Side-chain replacements in a nanobody against a Leptospira beta-lactamase

A leucine at the end of a helix marks this site on a beta-lactamase from Leptospira, offering a nanobody (VHH) both a side chain to pack against and a backbone to hydrogen-bond with. All structures and all statements about binding here come from prediction, not measurement.

Target sequence: MKYIIFLLIVFSASVYAEEHGLQVSKIGTNVYVHTSYKLLKDGYFPSNGLVIGTEEGVVLVDTAWGEEQTSQLLGWVSKNLKKPVIAVIITHFHEDRAGGIEILKKLNIPSYAGKRTISFLKEEGKSLPEKSLKDNDNLVFGKTKMEILFPGPGHSKDNLVVWLPKSKILFGGCLVKSAEANEIGNTKDADLKEWPKTIRKLEKSFSKISILVPGHQSWGGREGLKRTLELLEVSK

Starting nanobody: EVQLVESGGGLVQPGRSLTLSCAASGFTVENNVGGWYRQAPGKQRELVAAIVLSFTKYADSVKGRFTISRDNAKNSIYLQMNSLRPEDTALYYCAAFVISLFRDYWGQGTQVTVSS

Structure prediction before any mutation:
């Protein structure tokens, strides 16, 4: 009598698919990183934003990478935090930041961006945020404070950063690179002359950073600021 | 061909309930933005409720009284309207934003009239 042994590799495809699907990671009290993916020439590349729980509802920093993953992010918030999304802050005009704005509009979720970001989106014929931010702006949702800063041109001419003073979390967006980054990335819309000056301004303005979240790849302490300067020097 | 067909409108007394249905074809409701809009006489069309995956959004005027839902097996979107008021009188439209097409689609509308 011969027995056929079935080796069940049930989870291999599922685990691999989850590594390239939308992910949300807790990094502090009521603060999460959302990570979405785009298939690029060299494989799937991660893009980060924030999910911030407040007394008034959830605030997002950046959309996910496109409308579909932004819908998945909204679903995650509804399922896991059970609070409405009350605002989305767009840190520059590229698709990985702004690519989900149309769904936000369909759902009457207000989105905010700097004037430069809105202007660039308009020039490209893209969906526009509803509300404008000042270069130095402060948003308050209950007891949750957020500082919005245009520190100068870098990755793009419109890049904003978001500071959470209570938790000492700096969202650097694509202005800062991960400590693990091996290249400066896409510089099509960058200001390579000003970018190092802008990073040095961040170093002086934020001396006590607990967590620095880059626009792509892993986050950590403030090492991403130095790494960005190193990569800019090599790219010359 | 994308189509949205509403049903379930009618004349109802204040305080009563009504369920609107929207049968969709040509796309999958589960993975796209679905919604209900209304237009009262002399007013602009307004969002009543929207759904995508597990996310729902309601206009302030209907929160706690209306519930949007979907049935993925029937490819349909529903609006349960409870505690109806004369102010809810409007032409109700089913709508969808089909993400892959980057396009809105609309039904023909179904009339809801709340009157004694």
């Amino acid at each position: 009598m011969k027995y056929i042994i079935f080796l069940l590799i049930v989870f291999s495809a599922s685990v691999y698919a989850e590594e390239h699907g939308l992910q949300v990671s807790k990094i502090g009290t009521n603060v999460y990183v959302h990570t979405s993916y785009k298939l690029l020439k060299d494989g799937y590349f991660p893009s980060n934003g924030l999910v911030i729980g407040t007394e008034e509802g959830v605030v997002l920093v950046d959309t996910a990478w496109g409308e579909e993953q932004t819908s998945q992010l909204l679903g995650w918030v509804s399922k896991n935090l059970k609070k409405p999304v009350i605002a989305v802050i767009i840190t520059h005009f590229h698709e990985d930041r702004a690519g989900g704005i149309e769904i936000l509009k369909k759902l009457n979720i207000p989105s905010y961006a700097g004037k430069r970001t809105i202007s660039f989106l308009k020039e490209e014929g893209k969906s526009l945020p509803e509300k404008s931010l000042k270069d130095n702006d402060n948003l308050v949702f209950g007891k949750t404070k957020m500082e919005i800063l245009f520190p100068g041109p870098g990755h793009s001419k419109d890049n904003l950063v978001v500071w959470l003073p209570k938790s000492k979390i700096l969202f650097g967006g694509c202005l800062v690179k991960s400590a693990e980054a091996n290249e400066i990335g896409n510089t099509k819309d960058a200001d390579l002359k000003e970018w190092p000056k802008t990073i040095r301004k961040l170093e002086k303005s934020f001396s006590k950073i607990s967590i620095l979240v880059p626009g792509h790849q892993s986050w950590g302490g403030r090492e991403g600021l130095k790494r960005t300067l190193e990569l800019l020097e090599v790219s010359k | 061909e994308v189509q949205l067909v509403e049903s379930g409108g009618g004349l109802v007394q204040p305080g009563r309930s009504l369920t609107l249905s929207c049968a969709a074809s040509g796309f999958t409701v589960e993975n796209n933005v679905g919604g209900w809009y209304r237009q009262a006489p002399g007013k602009q069309r307004e969002l009543v409720a929207a759904i995508v995956l597990s996310f729902t959004k309601y206009a302030d005027s209907v929160k706690g009284r209306f519930t949007i839902s979907r049935d993925n097996a029937k490819n349909s979107i529903y609006l349960q309207m409870n505690s109806l008021r004369p102010e809810d009188t409007a032409l109700y439209y089913c709508a969808a934003f089909v993400i892959s097409l980057f396009r809105d689609y609309w039904g023909q509308g179904t009339q809801v009239t709340v009157s004694s």

Numbering is sequential along each chain, with no antibody scheme. In the starting model, binder CDR2 lies along target residues S71 to S78 and reaches L107, N108 and I109, while CDR3 meets target E67, E68, E102, I103 and K106. Binder V33 in CDR1 touches target I103, and framework L47 touches target N108. Each design is made from, and compared with, the best so far, called the parent sequence.

1. V52->T in CDR2 is predicted to bind far worse. The valine rests against target S71, and with threonine the complex cannot be modelled reliably. The side chains are nearly the same size, so the likely cost lies in exchanging a methyl for a hydroxyl where nonpolar packing is preferred.

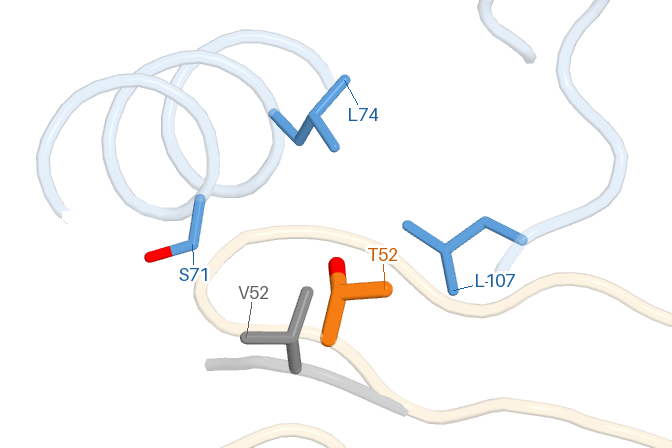
V52->T is overlaid on the parent pose, with the old side chain gray, the new one orange and target S71, L74 and L107 blue. In every panel, a dashed line is a polar contact in that particular model; only those that persist from model to model count as bonds in the text.

2. A50->F in CDR2 with F97->W in CDR3 is strongly disfavored by the calculation. In the parent, A50 only grazes target K106 and L107, while F97 lies against target E102, I103 and K106. The variant has no dependable placement. Both replacements add bulk, which suggests crowding at either position or both.

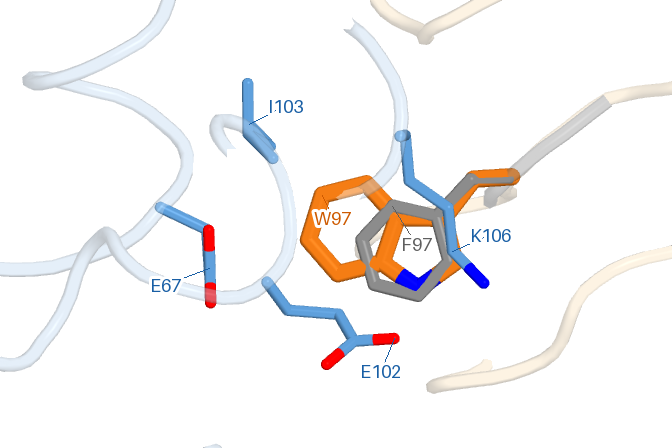
F97->W is overlaid on the parent pose beside target E67, E102, I103 and K106.

3. F102->L with D104->G, both in CDR3, is predicted to diminish binding greatly. Binder F102 contacts target E67 and E102, and binder D104 forms a salt bridge with target K106 while lying near the like charge of E102. No convincing complex emerges. Glycine removes the attraction along with the repulsion and may loosen the loop, though its effect cannot be separated from the leucine's.

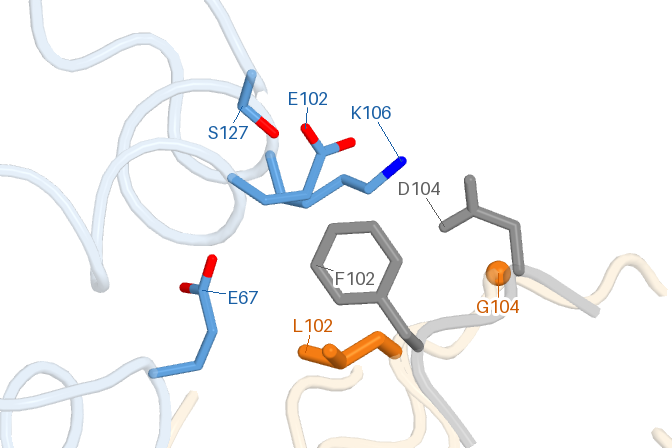
F102->L and D104->G are overlaid on the parent pose near target E67, E102 and K106.

4. S54->L in CDR2 with F97->Q in CDR3 is predicted to be highly deleterious. S54 hydrogen-bonds to the backbone of target G75 and, through its own backbone, to target S78. Leucine lacks the serine hydroxyl, and glutamine gives up the ring that covers target I103. Either loss might explain why the model finds no settled binding mode.

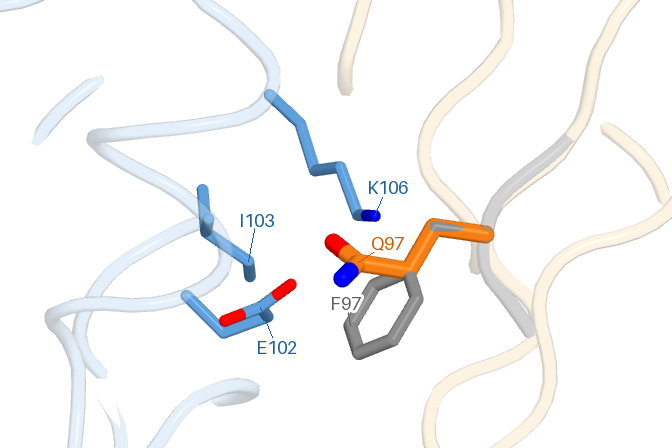
F97->Q is overlaid on the parent pose next to target E102, I103 and K106.

5. V33->I in CDR1 with F55->V in CDR2 is predicted to bind much worse. V33 touches target I103, and F55 sits among target L74, S78, L107 and I109, a largely hydrophobic patch. The variant's placement is uncertain. Valine is probably too short to span this patch, although the larger side chain at position 33 may also contribute.

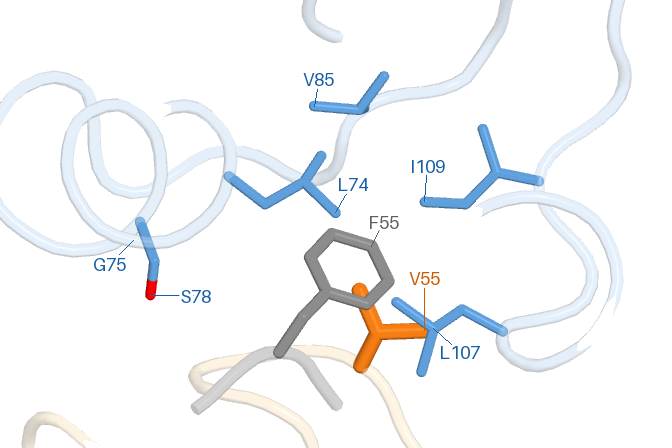
F55->V is shown with target L74, S78, V85, L107 and I109.

6. S54->D in CDR2 is predicted to boost binding greatly, and this design becomes the parent sequence. Aspartate keeps the main-chain hydrogen bond to target S78 but loses the bond to the G75 backbone, while neighboring binder L53 gains contact with target S71. The negative charge may suit nearby target K79, but no salt bridge is seen, and the contacts do not fully explain so large a gain.

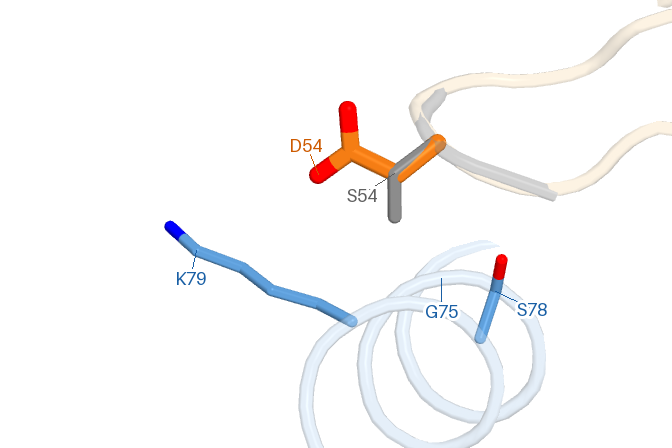
S54->D is shown beside target G75, S78 and K79.

7. F55->W in CDR2 is heavily disfavored by the calculation. In the current parent, the phenyl ring nestles among target L74, S78, V85, L107 and I109, whereas tryptophan yields no trustworthy complex. As the only replacement, it shows that aromatic character is insufficient here. The fused indole is probably too large or awkwardly shaped for the space.

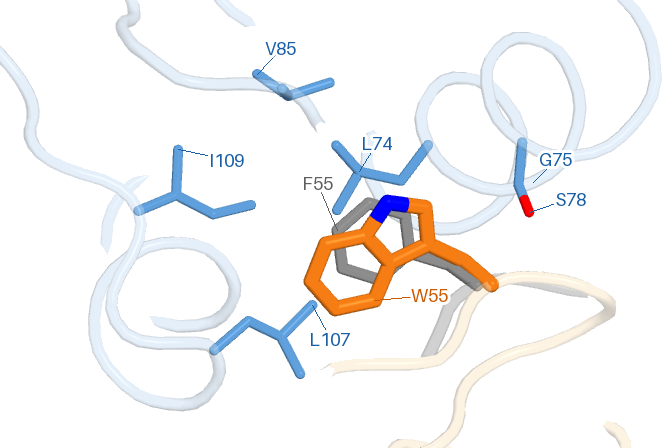
F55->W is shown among target L74, S78, V85, L107 and I109.

8. V98->S with F102->G, both in CDR3, is predicted to bind far worse. Position 98 has no persistent target contact before or after. Glycine loses the packing of binder F102 against target E67 and E102, and binder V33 also parts from target I103. The missing ring is a plausible cause, but either replacement could alter the shape of the loop.

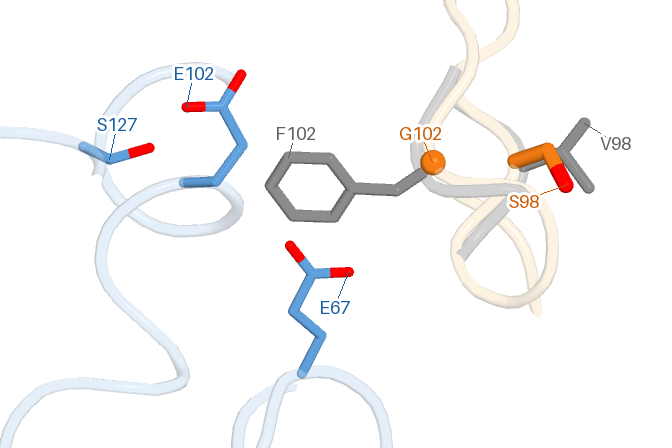
F102->G and V98->S are shown with target E67, E102 and S127.

9. D54->K in CDR2 with F102->Y in CDR3 is predicted to diminish binding sharply. The parent's D54 bonds through its backbone to target S78, and its F102 lies against target E67 and E102. The variant cannot be placed with confidence. Lysine may be repelled by target K79, although the added hydroxyl at binder position 102 could also be responsible.

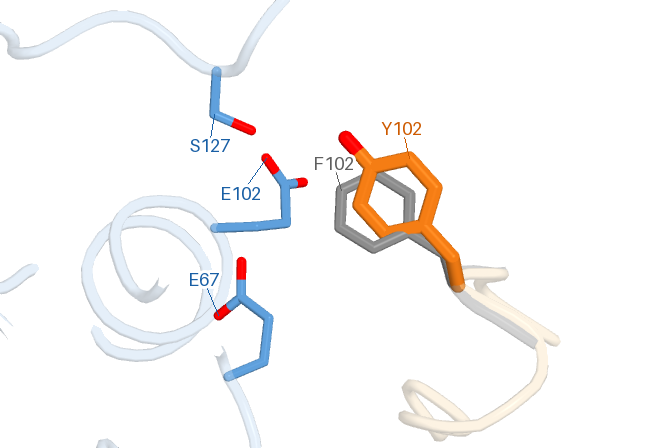
F102->Y is overlaid on the parent pose near target E67, E102 and S127.

10. K57->L in CDR2 is predicted to bind worse. Lysine hydrogen-bonds to the backbone of target L107 and N108, whereas leucine only packs against L107, and binder V33 loses its contact with target I103. Exposed carbonyls at a helix end are good partners for an ammonium group, and nonpolar contact apparently does not make up for that pairing.

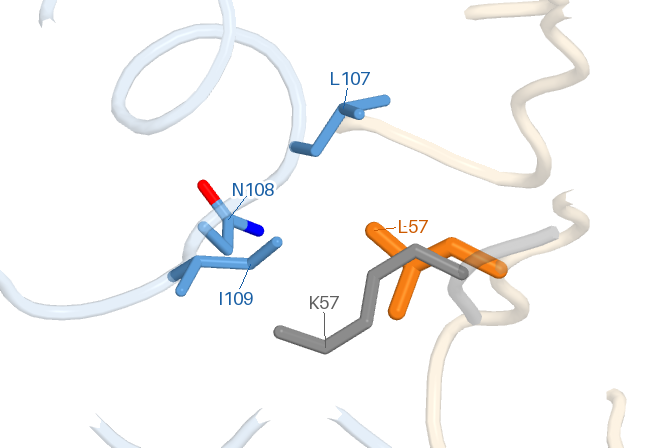
K57->L is shown beside target L107, N108 and I109.

11. I99->H in CDR3 is predicted to be strongly deleterious. Like isoleucine, histidine contacts target E67, E68 and I103, and it adds hydrogen bonds to E67 and S71. Binder Y37 also gains a bond to the target K106 backbone, and binder D54 meets target K79. However, binder L53 leaves S71, and binder F97 leaves target E102 and I103. The new polar contacts seem to come at the expense of more valuable packing.

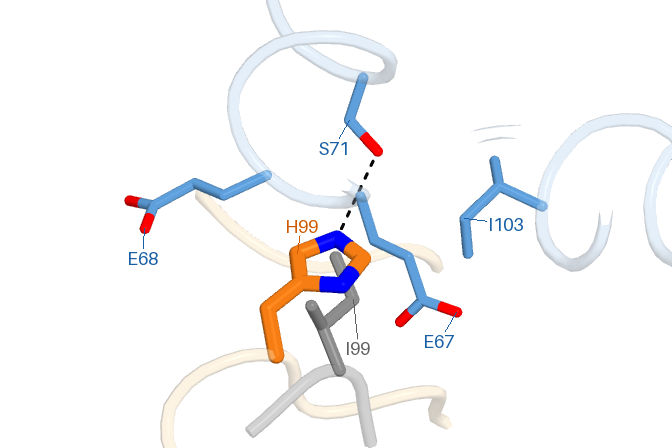
I99->H is shown with target E67, E68, S71 and I103.

12. F55->S in CDR2 with F97->H in CDR3 is strongly disfavored by the calculation. Serine removes the ring from the patch around target L74, L107 and I109, while histidine offers target I103 a smaller, more polar ring. No reliable arrangement is found. Reduced hydrophobic coverage is a reasonable explanation, with the share of each replacement unknown.

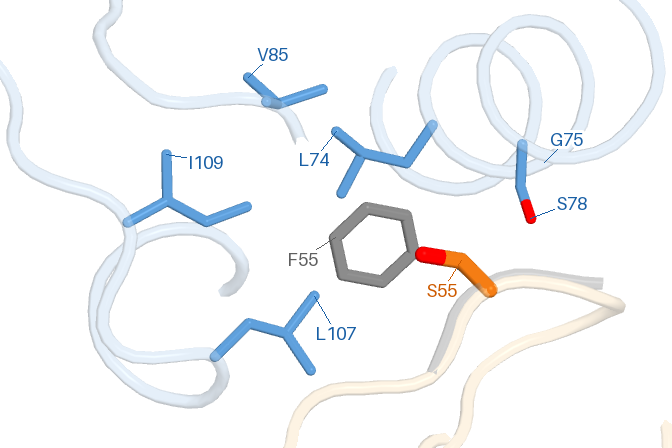
F55->S is overlaid on the parent pose among target L74, S78, V85, L107 and I109.

13. L53->F in CDR2 is predicted to bind much worse. Leucine lies against target S71 and Q72 on the helix surface, and the phenylalanine variant has no well-defined position on the target. A rigid, wholly nonpolar ring may fit this polar surface poorly in this parent, but there are no dependable contacts to confirm that.

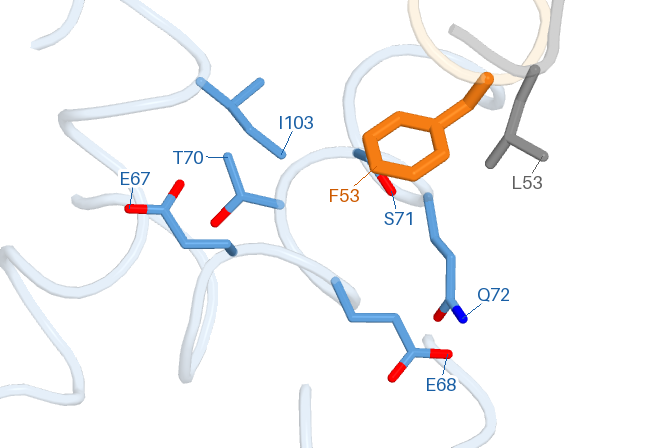
L53->F is overlaid on the parent pose near target E68, S71 and Q72.

14. F55->Y in CDR2 with F97->Y in CDR3 is predicted to be beneficial, and both replacements enter the parent sequence. Y55 retains the phenylalanine's contacts, adds target P84 and hydrogen-bonds to the backbone of target V85. Y97 likewise retains its contacts and now touches and hydrogen-bonds to target E67. Elsewhere, binder K57 gains packing against target L107, while binder V33, V52 and F102 lose contact with target I103, S71 and E102, respectively. Each hydroxyl appears to find a partner without sacrificing ring packing, though neither is tested alone.

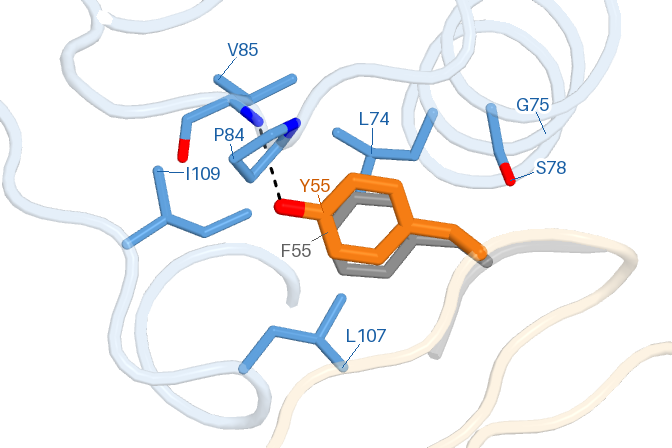
F55->Y is shown among target L74, S78, P84, V85, L107 and I109.

15. Y97->W with I99->N, both in CDR3, is predicted to diminish binding greatly. Tryptophan keeps the hydrogen bond to target E67 and the contacts with E102 and K106, but loses I103. Asparagine only brushes E67 and I103, where isoleucine was packed. Binder V33 gains contact with target I103 and K106, and binder V52 with target S71, apparently too little to offset CDR3's reduced coverage of I103.

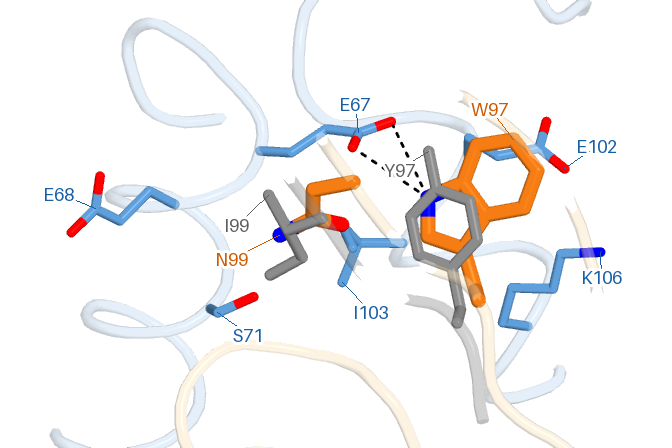
Y97->W and I99->N are shown with target E67, E102, I103 and K106.

16. L53->Y in CDR2 with F102->L in CDR3 is predicted to be neutral, and the parent sequence is retained. Tyrosine preserves contact with target S71 and Q72 and adds a hydrogen bond to target E68. Leucine scarcely reaches target E67, and binder K57 loses its bond to the target L107 backbone. Gains and losses may cancel. The contrast with design 13 could reflect the hydroxyl or the different surrounding sequence.

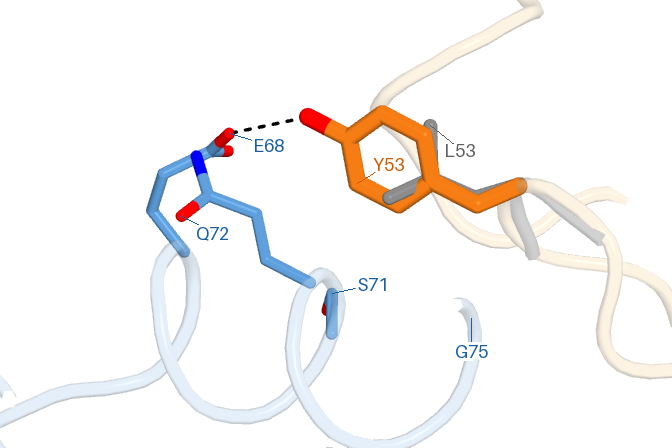
L53->Y is shown beside target E68, S71, Q72 and G75.

17. D54->S in CDR2 with F102->K in CDR3 is favored by the calculation, and both replacements are kept. Serine restores the hydrogen bond to the target G75 backbone and maintains the main-chain bond to S78. Lysine exchanges ring packing against target E67 for a salt bridge. Because aspartate outperforms serine in design 6, the new charge pair is a plausible source of the gain, but no design isolates it.

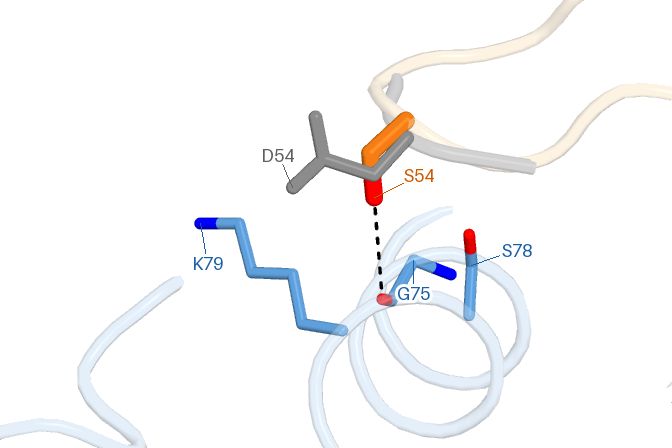
D54->S is shown next to target G75, S78 and K79.

Design 17 ranks best overall. It has a confidently modelled interface and is predicted to bind far better than the start, from which it differs by F55->Y, F97->Y and F102->K.

Final nanobody: EVQLVESGGGLVQPGRSLTLSCAASGFTVENNVGGWYRQAPGKQRELVAAIVLSYTKYADSVKGRFTISRDNAKNSIYLQMNSLRPEDTALYYCAAYVISLKRDYWGQGTQVTVSS

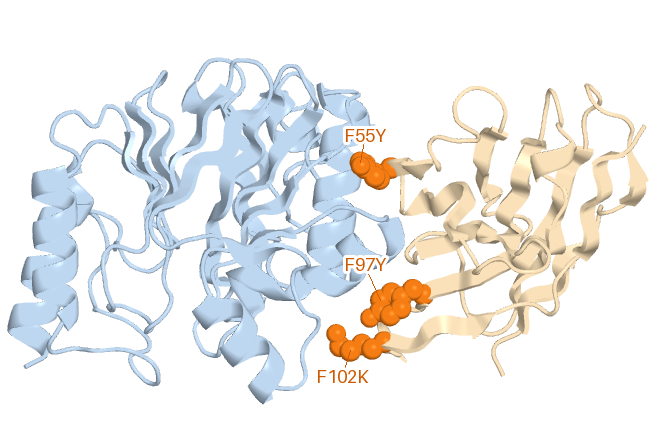
The final complex is shown with the target pale blue, the binder pale orange and the side chains that differ from the start as orange spheres.

The predictions favor a binder that covers the target's hydrophobic patches and adds polar bonds at their edges. Binder positions 55 and 97 do best as a pair of tyrosines, the first lying among target L74, L107 and I109 and bonding to the V85 backbone, the second covering target I103 and bonding to E67. Isoleucine at binder position 99 helps cover I103, valine is preferred to threonine at 52, and leucine serves well at 53.

Around this core, the calculation favors binder K57 against the backbone of target L107 and N108. The best design also pairs binder K102 with target E67 and retains the bridge from binder D104 to target K106. Position 54 suits a small polar residue, aspartate or serine depending on context.

The predictions argue against tryptophan at binder position 55, phenylalanine at 53, leucine at 57 and histidine at 99. Small residues at 55, tryptophan, glutamine or histidine at 97, asparagine at 99, leucine or lysine at 54, and glycine at 102 or 104 also appear unfavorable, though only as parts of paired replacements. Across the series, added hydrogen bonds tend to be favored only when the central hydrophobic packing is preserved.